# Reading a nanobody interface, substitution by substitution

The target is an MCP four helix bundle domain-containing protein from Pseudomonadota, possibly a single domain of it: NDTPELRNANAAALQQSLNRLDDLRRKYEPMISSPEERRLYEEYRTTWARYMATQDEVVAQVNAGNVAGARAKLLSP

The starting binder is a 114-residue nanobody: QVQLVESGGGLVQAGGSLRLSCAASGSPIRPDGTGWYRQAPGKQRELVAAIFSPGDTLYADSVKGRFTLSRDNAKNTVYLQMNSLKPEDTAVYYCNVYDFGRYWGQGTQVTVSS

Predicted starting complex, target first:
């Protein structure tokens, strides 16, 4: 059953889960004790940020009806 | 919880400049992993500029050369310097921290008159 209310409730639940993951990550971050672990963690954060920016561009193009441009963005690094 | 507050918007004539600020409460902003977005009425929110790591900054083609990201770690604040503003830059500007949970503020209105 795919209604606007159900989609909104699912999106809210997902947002809550993502916020909880952020809280856990923030507890983990100060526990990083080695330079190598810290370097790998920062590399992960950079990769995540780029992934999120790419996803924003893809979603914007899909919403504007530009499926070809969205496909090209998904296939890029 | 993280709260993002954008400021520095306003009304400016074409060719003018504004500096937007993004500050967080509840948790420090890490200047790496921050992006600025804008949304004009009736349009999709679009990425304007982002910093992913030191020296790894992205600007939308429409603003390249005119907008500059900067940060002040002592004040835990990220800035967007906007120069040579055009009426097409009129929008609400939002900052965003690239965490698992997306954190958006109310935005700051920028209006560029011709």
């Amino acid at each position: 059953n795919d209604t606007p209310e159900l989609r909104n409730a699912n999106a809210a639940a997902l947002q809550q889960s993502l916020n909880r993951l952020d809280d856990l990550r923030r507890k983990y971050e100060p526990m990083i004790s080695s330079p190598e672990e810290r370097r790998l963690y920062e590399e992960y954060r950079t990769t995540w940020a780029r992934y999120m920016a790419t996803q924003d561009e893809v979603v914007a193009q899909v919403n504007a009806g530009n499926v070809a441009g969205a496909r090209a963005k998904l296939l890029s690094p | 919880q993280v709260q993002l507050v954008e400021s520095g918007g306003g009304l400016v004539q074409a060719g003018g400049s504004l500096r937007l600020s993004c500050a967080a409460s509840g948790s420090p902003i890490r200047p790496d992993g921050t992006g600025w977005y804008r949304q004009a009425p009736g349009k999709q929110r679009e990425l304007v500029a982002a910093i992913f790591s030191p020296g790894d900054t992205l600007y939308a083609d429409s603003v390249k050369g005119r907008f500059t990201l900067s940060r002040d770690n002592a004040k835990n604040t990220v800035y967007l310097q906007m120069n040579s503003l055009k009426p097409e830059d009129t929008a609400v500007y939002y900052c965003n921290v690239y965490d698992f949970g997306r954190y958006w503020g109310q935005g700051t209105q920028v209006t560029v008159s011709s």

The site lies on the target's helices. It includes polar Q15 and N19, nonpolar L18, W48, A49, M52 and A53, and many charged residues, among them D22, R25, R26, E29, E42, R45, R50, D56 and E57. Numbering runs sequentially along each chain, not by an antibody scheme.

Every structure and binding verdict here comes from computation, not measurement. Each variant is compared with the parent, the best design up to that point, and all substitutions are in the binder.

## Variant 1

How do S53→D and R102→P alter the way the binder recognises the target?

Prediction: Recognition worsens sharply.

In the parent, CDR2's S53 only grazes target T46, while CDR3's R102 lies against target M52 and forms a salt bridge with target D56. The variant has no reliable pose. Proline removes the charge and constrains the backbone, a plausible cost, though the new aspartate may share the blame.

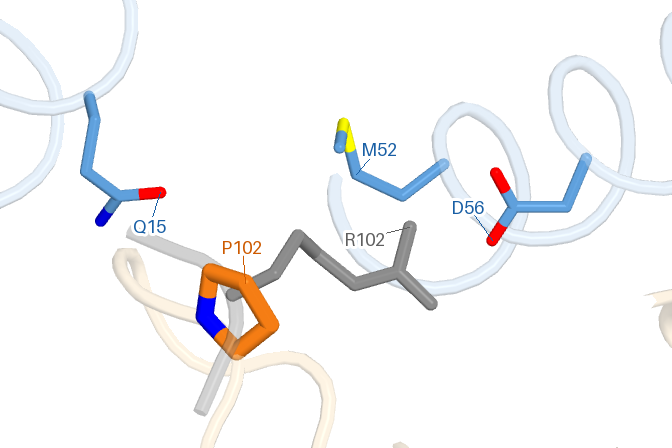
R102→P near target Q15, M52 and D56, with the old side chain gray, the new one orange and target residues blue. In every panel, a dashed line is a polar contact in that particular model; the description keeps to bonds found in a majority of the models.

## Variant 2

Is the pair F100→W and R102→W affinity-enhancing, affinity-reducing or affinity-neutral?

Prediction: Affinity-reducing.

CDR3's F100 nestles among target L18, L21, D22, Y44 and W48. Tryptophan may be too bulky there, and at 102 it cannot replace the salt bridge to target D56. With no dependable model of the complex, either explanation is an inference.

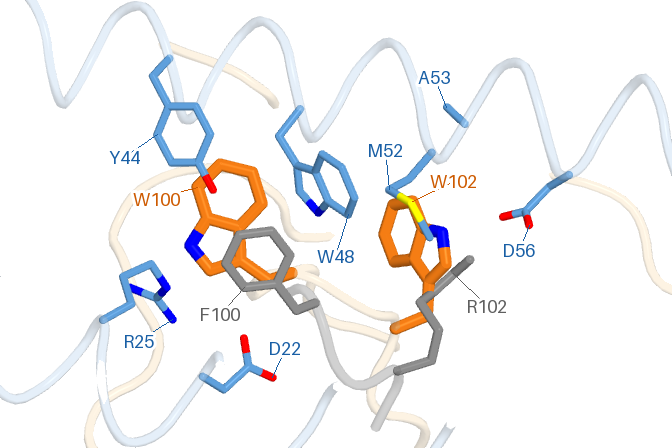
F100→W and R102→W laid onto the parent's pose, with target D22, Y44, W48, M52 and D56 among the residues drawn.

## Variant 3

After D99→L and F100→L, does the binder hold the target more or less avidly?

Prediction: Less avidly, it seems.

CDR3's D99 forms salt bridges with target R25, R26 and R45. Leucine puts hydrocarbon in that polar setting, and at 100 it gives up the broad aromatic ring. Both changes could hurt, but the variant's placement is too uncertain to tell.

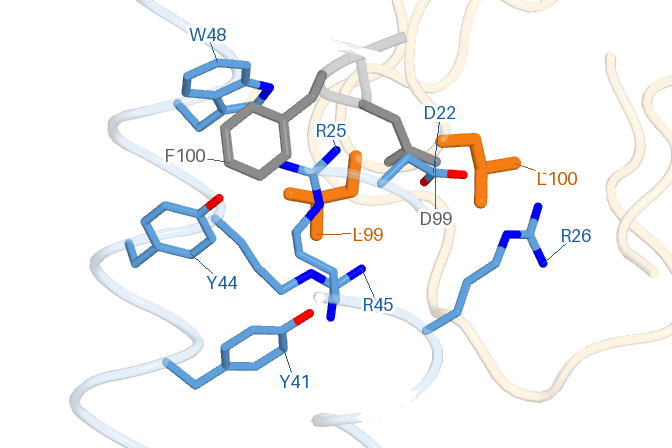
D99→L and F100→L near target D22, R25, R26, R45 and W48.

## Variant 4

Do F52→Y and R102→K make this a better or a worse binder?

Prediction: A worse binder.

CDR2's F52 rests on target A49, R50 and A53. Tyrosine adds a hydroxyl that may be awkward to bury, while lysine keeps the charge at 102 but has less reach and hydrogen-bonding capacity than arginine. Both substitutions look conservative, yet together they yield no trustworthy pose.

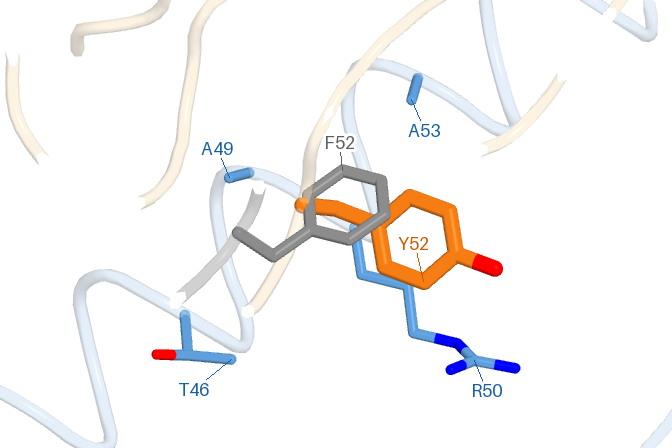
F52→Y beside target T46, A49, R50 and A53.

## Variant 5

What is the call on D56→G: keep, cut or indifferent?

Prediction: Cut; binding worsens.

The binder's D56, in CDR2, forms a salt bridge with target R50. Glycine removes that side chain and may loosen the loop, and no clear binding geometry emerges. This lone substitution suggests that the aspartate matters.

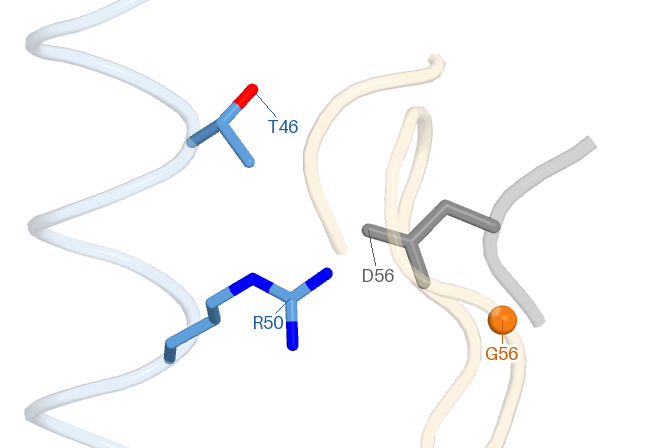
Binder D56→G near target T46 and R50.

## Variant 6

What do G33→W and G101→N do to recognition of the target?

Prediction: Recognition worsens.

CDR1's G33 sits just within reach of target A49, and the backbone of CDR3's G101 hydrogen-bonds to target D22. Replacing glycines adds bulk and restricts the backbone, so crowding is possible, especially from tryptophan. The variant's pose is unresolved, and neither substitution can be singled out.

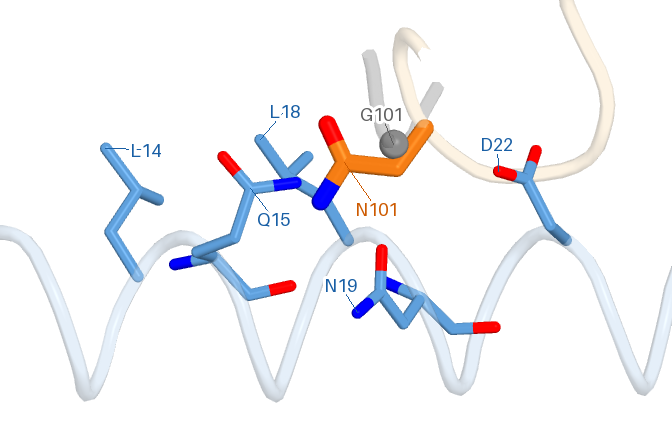
G101→N laid onto the parent's pose, near target Q15, L18, N19 and D22.

## Variant 7

Does G101→S enhance affinity, reduce it or leave it alone?

Prediction: It enhances affinity.

Serine keeps glycine's backbone hydrogen bond to target D22, adds side-chain hydrogen bonds to target N19 and D22, and touches target L18. Binder Y103 also gains a hydrogen bond to N19. A small hydroxyl side chain appears to fit this polar spot well. This variant becomes the parent.

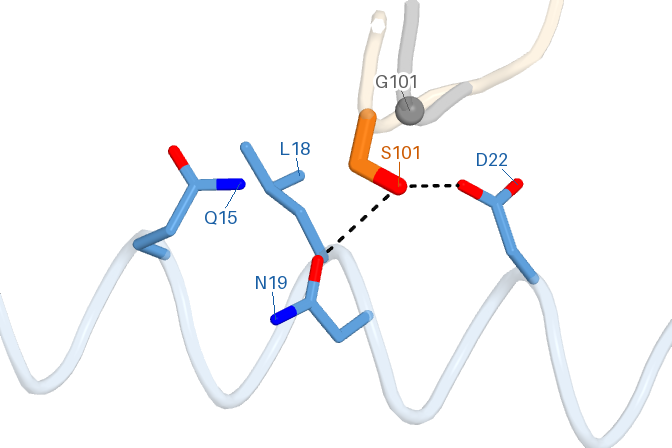
G101→S among target Q15, L18, N19 and D22.

## Variant 8

With I29→T and R102→G, is the target bound more or less avidly?

Prediction: Much less avidly, it seems.

CDR1's I29 has no lasting contact with the target, though it may support its own loop. Glycine at 102 gives up both the packing on target M52 and the salt bridge to target D56. That is the more visible loss, but without a credible pose the threonine cannot be cleared.

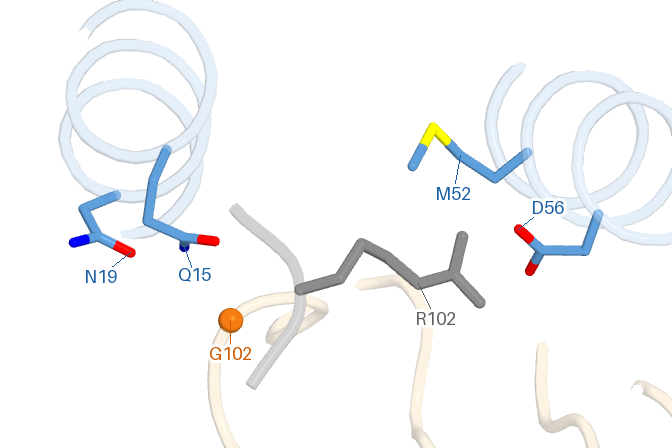
R102→G near target Q15, N19, M52 and D56.

## Variant 9

Would you expect a better or a worse binder from F52→K and Y103→F?

Prediction: A far worse binder.

Lysine replaces the ring lying on target A49, R50 and A53, and could bring a positive charge close to R50. Phenylalanine at CDR3 position 103 lacks the hydroxyl for hydrogen bonding to target N19. Either might contribute, and the complex cannot be modelled with confidence.

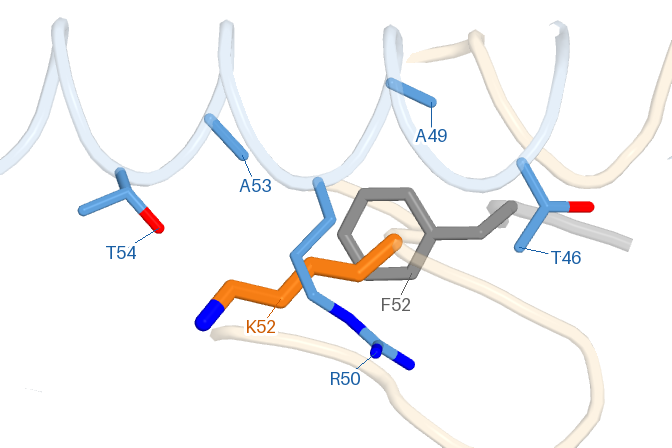
F52→K near target T46, A49, R50, A53 and T54.

## Variant 10

Keep, cut or indifferent: where does D56→N fall?

Prediction: Cut; binding worsens greatly.

Asparagine nearly matches the shape of binder D56 but has no charge to offer target R50, and the variant finds no convincing pose. Glycine also lost ground here, so the salt bridge is probably what this position contributes.

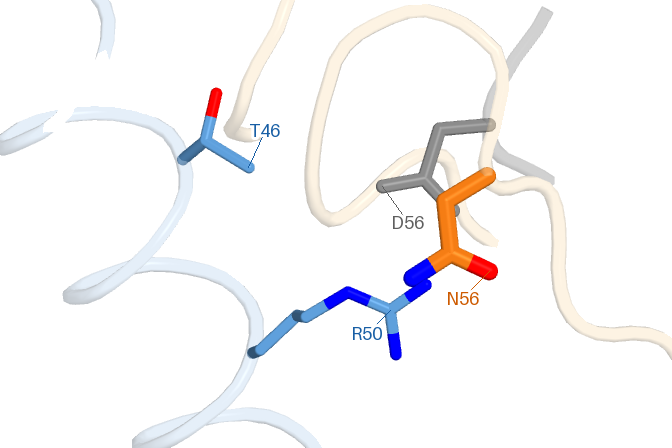
Binder D56→N laid onto the parent's pose, near target T46 and R50.

## Variant 11

How does recognition change with Y98→F and S101→N?

Prediction: Recognition worsens.

At CDR3 position 98, phenylalanine keeps tyrosine's packing on target A49, M52 and A53. Asparagine at 101 still hydrogen-bonds to target N19, but loses serine's side-chain bond to target D22. That loss may explain the decline, despite a new salt bridge from binder D32 to target R45, although neither substitution is tested alone.

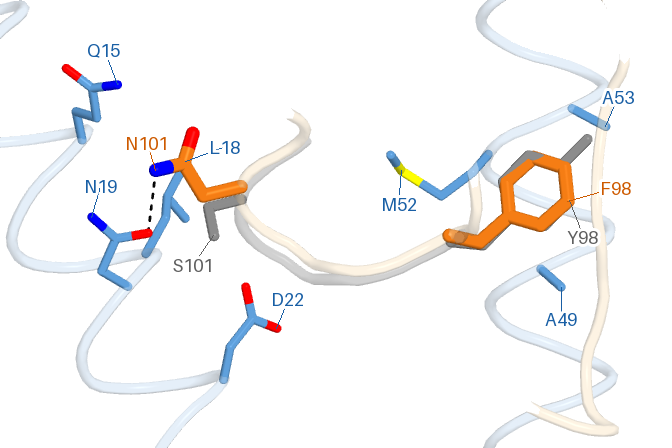
Y98→F and S101→N with target Q15, L18, N19, D22, A49, M52 and A53.

## Variant 12

How would you categorise the effect of R30→N and F100→R on affinity?

Prediction: Strongly affinity-reducing.

CDR1's R30 forms salt bridges with target E29 and E42, which asparagine cannot do. Arginine at 100 brings a charge to the place where phenylalanine lies against target L18, L21 and W48. Burying that charge is likely to be costly, but no firm pose is available and the two effects cannot be separated.

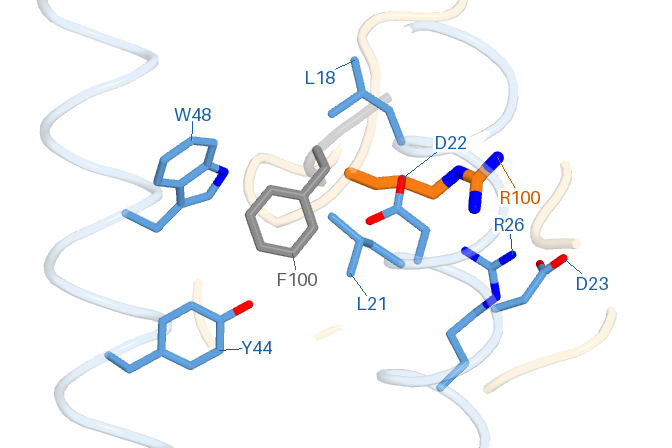
F100→R laid onto the parent's pose, near target L18, L21, D22, Y44 and W48.

## Variant 13

Does D99→V leave the binder gripping more or less avidly?

Prediction: Far less avidly, it seems.

Aspartate's salt bridges to target R25, R26 and R45 give way to a backbone hydrogen bond with R25 and packing on R45. Elsewhere, binder D32 gains a salt bridge to R45, but binder R30 loses its bridge to target E42 and binder S101 stops packing on target L18 and N19. A branched, nonpolar side chain seems to suit this charged area poorly and to disturb other contacts.

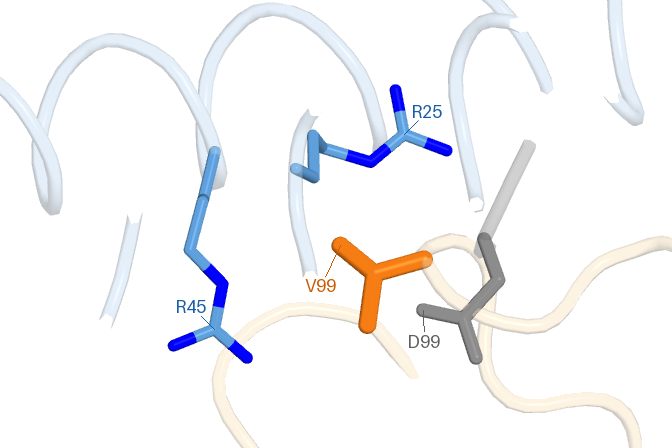
D99→V near target R25 and R45, with the old binder laid onto the new pose.

## Variant 14

Is the binder better or worse with R30→W and P31→F?

Prediction: A better binder.

Position 30 gives up its salt bridges to target E29 and E42, along with an unfavorable closeness to target R38, and the tryptophan merely brushes E42. Its CDR1 neighbor P31 had no steady contact, whereas F31 lies against target E29, R38, Y41, E42 and R45. Even charged side chains have hydrocarbon stretches on which a ring can rest.

Binder D32 gains salt bridges to target R25 and R45, and binder S53 a hydrogen bond to target E42, while binder R102 loses its packing on target M52. The contacts point toward F31, but the gain belongs to the pair. This variant becomes the parent.

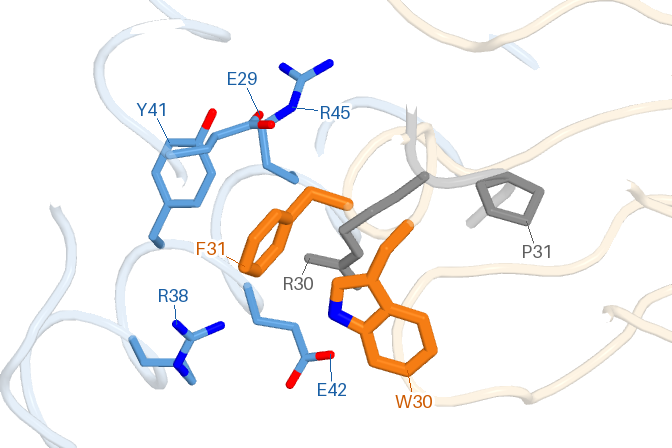
P31→F and R30→W near target E29, R38, Y41, E42 and R45, with the old binder laid onto the new pose.

## Variant 15

Should D99→S be kept, cut or treated with indifference?

Prediction: Indifferent; binding is about flat.

Serine gives up the salt bridge to target R26 and makes only faint contact with its surroundings, but it also removes a negative charge from beside target D22. These effects may cancel. In this parent the charge at 99 appears dispensable, and a small polar residue is tolerated where valine, in the previous parent, was not. D99 stays.

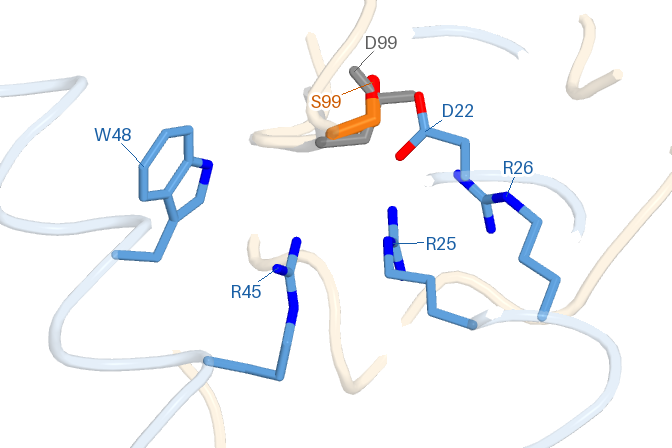
D99→S near target D22, R25, R26, R45 and W48.

## Variant 16

How do L58→R and Y103→N affect the binder's recognition of the target?

Prediction: Recognition improves.

CDR2's L58 scarcely reaches target R50, whereas arginine forms a salt bridge with target E57 and a hydrogen bond with target T54. At 103, tyrosine packs on target Q15 and N19 and hydrogen-bonds to N19; the smaller asparagine hydrogen-bonds to both. Each substitution plausibly matches a polar surface better, though their shares are unknown. This variant becomes the parent.

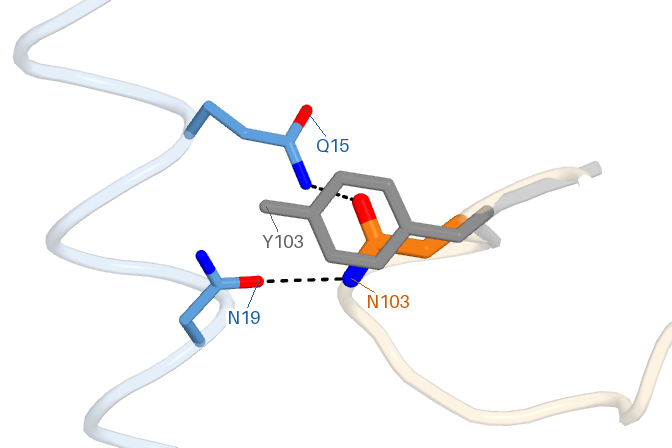
Y103→N beside target Q15 and N19.

## Variant 17

Which describes R102→Y: affinity-enhancing, affinity-reducing or affinity-neutral?

Prediction: Affinity-reducing.

Tyrosine packs on target M52 and D56 and hydrogen-bonds to D56, but arginine's salt bridge is gone. Binder S53 also loses its contacts with target E42. The added packing apparently does not make up the difference. Since the earlier variant containing lysine also declined, arginine's reach and shape may matter as well as its charge.

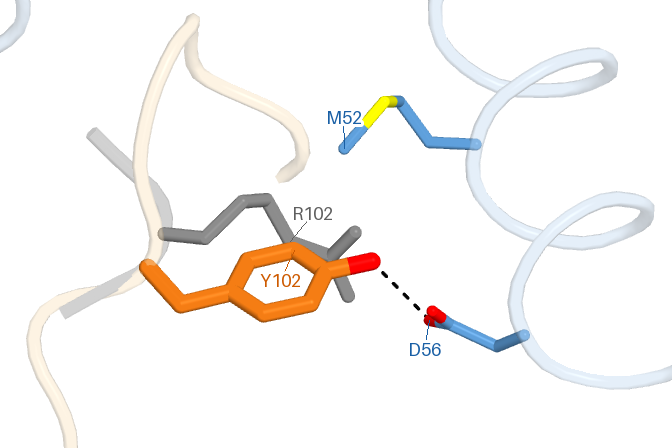
R102→Y beside target M52 and D56.

## The resulting design

The best design is variant 16, which carries R30→W, P31→F, L58→R, G101→S and Y103→N. Its interface is confidently modelled, and it is predicted to bind far better than the starting nanobody.

Its sequence is: QVQLVESGGGLVQAGGSLRLSCAASGSPIWFDGTGWYRQAPGKQRELVAAIFSPGDTRYADSVKGRFTLSRDNAKNTVYLQMNSLKPEDTAVYYCNVYDFSRNWGQGTQVTVSS

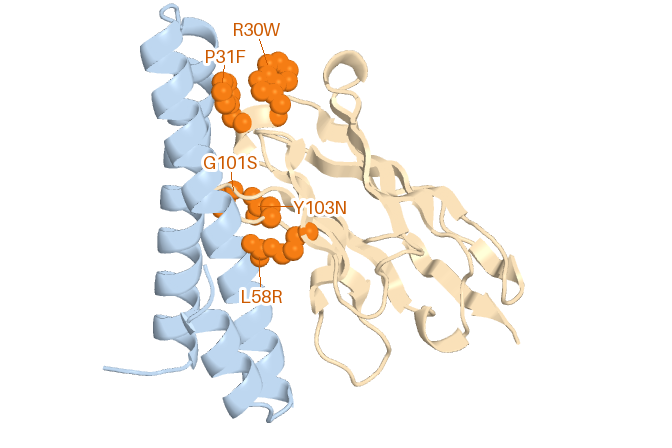
The whole final complex, with the target pale blue, the binder pale orange and side chains that differ from the start as orange spheres.

## What this target wants from a binder

The predictions favor complementary charges along the target's helices: binder D56 against target R50, and binder R102 against target D56. Single substitutions support both choices. Binder R58 reaches target E57, and binder D32 meets target R25, R26 and R45, though neither is tested in isolation.

They favor aromatic rings for packing: binder F100 against target L18 and W48, binder F52 and Y98 over target A49 and A53, and binder F31, introduced together with W30, beside target Y41 and its charged neighbors. This evidence comes from modelled contacts and paired substitutions, so each ring's contribution is uncertain.

Near target Q15, N19 and D22, the predictions favor compact hydrogen-bonding side chains, most clearly serine at binder position 101, with asparagine at 103 part of an improved pair. Binder position 99 takes aspartate or serine about equally well.

They argue against neutralising binder D56, replacing R102 or putting a branched nonpolar residue at 99. More tentatively, they discourage asparagine at 101 and positive charges in place of the rings at 52 and 100.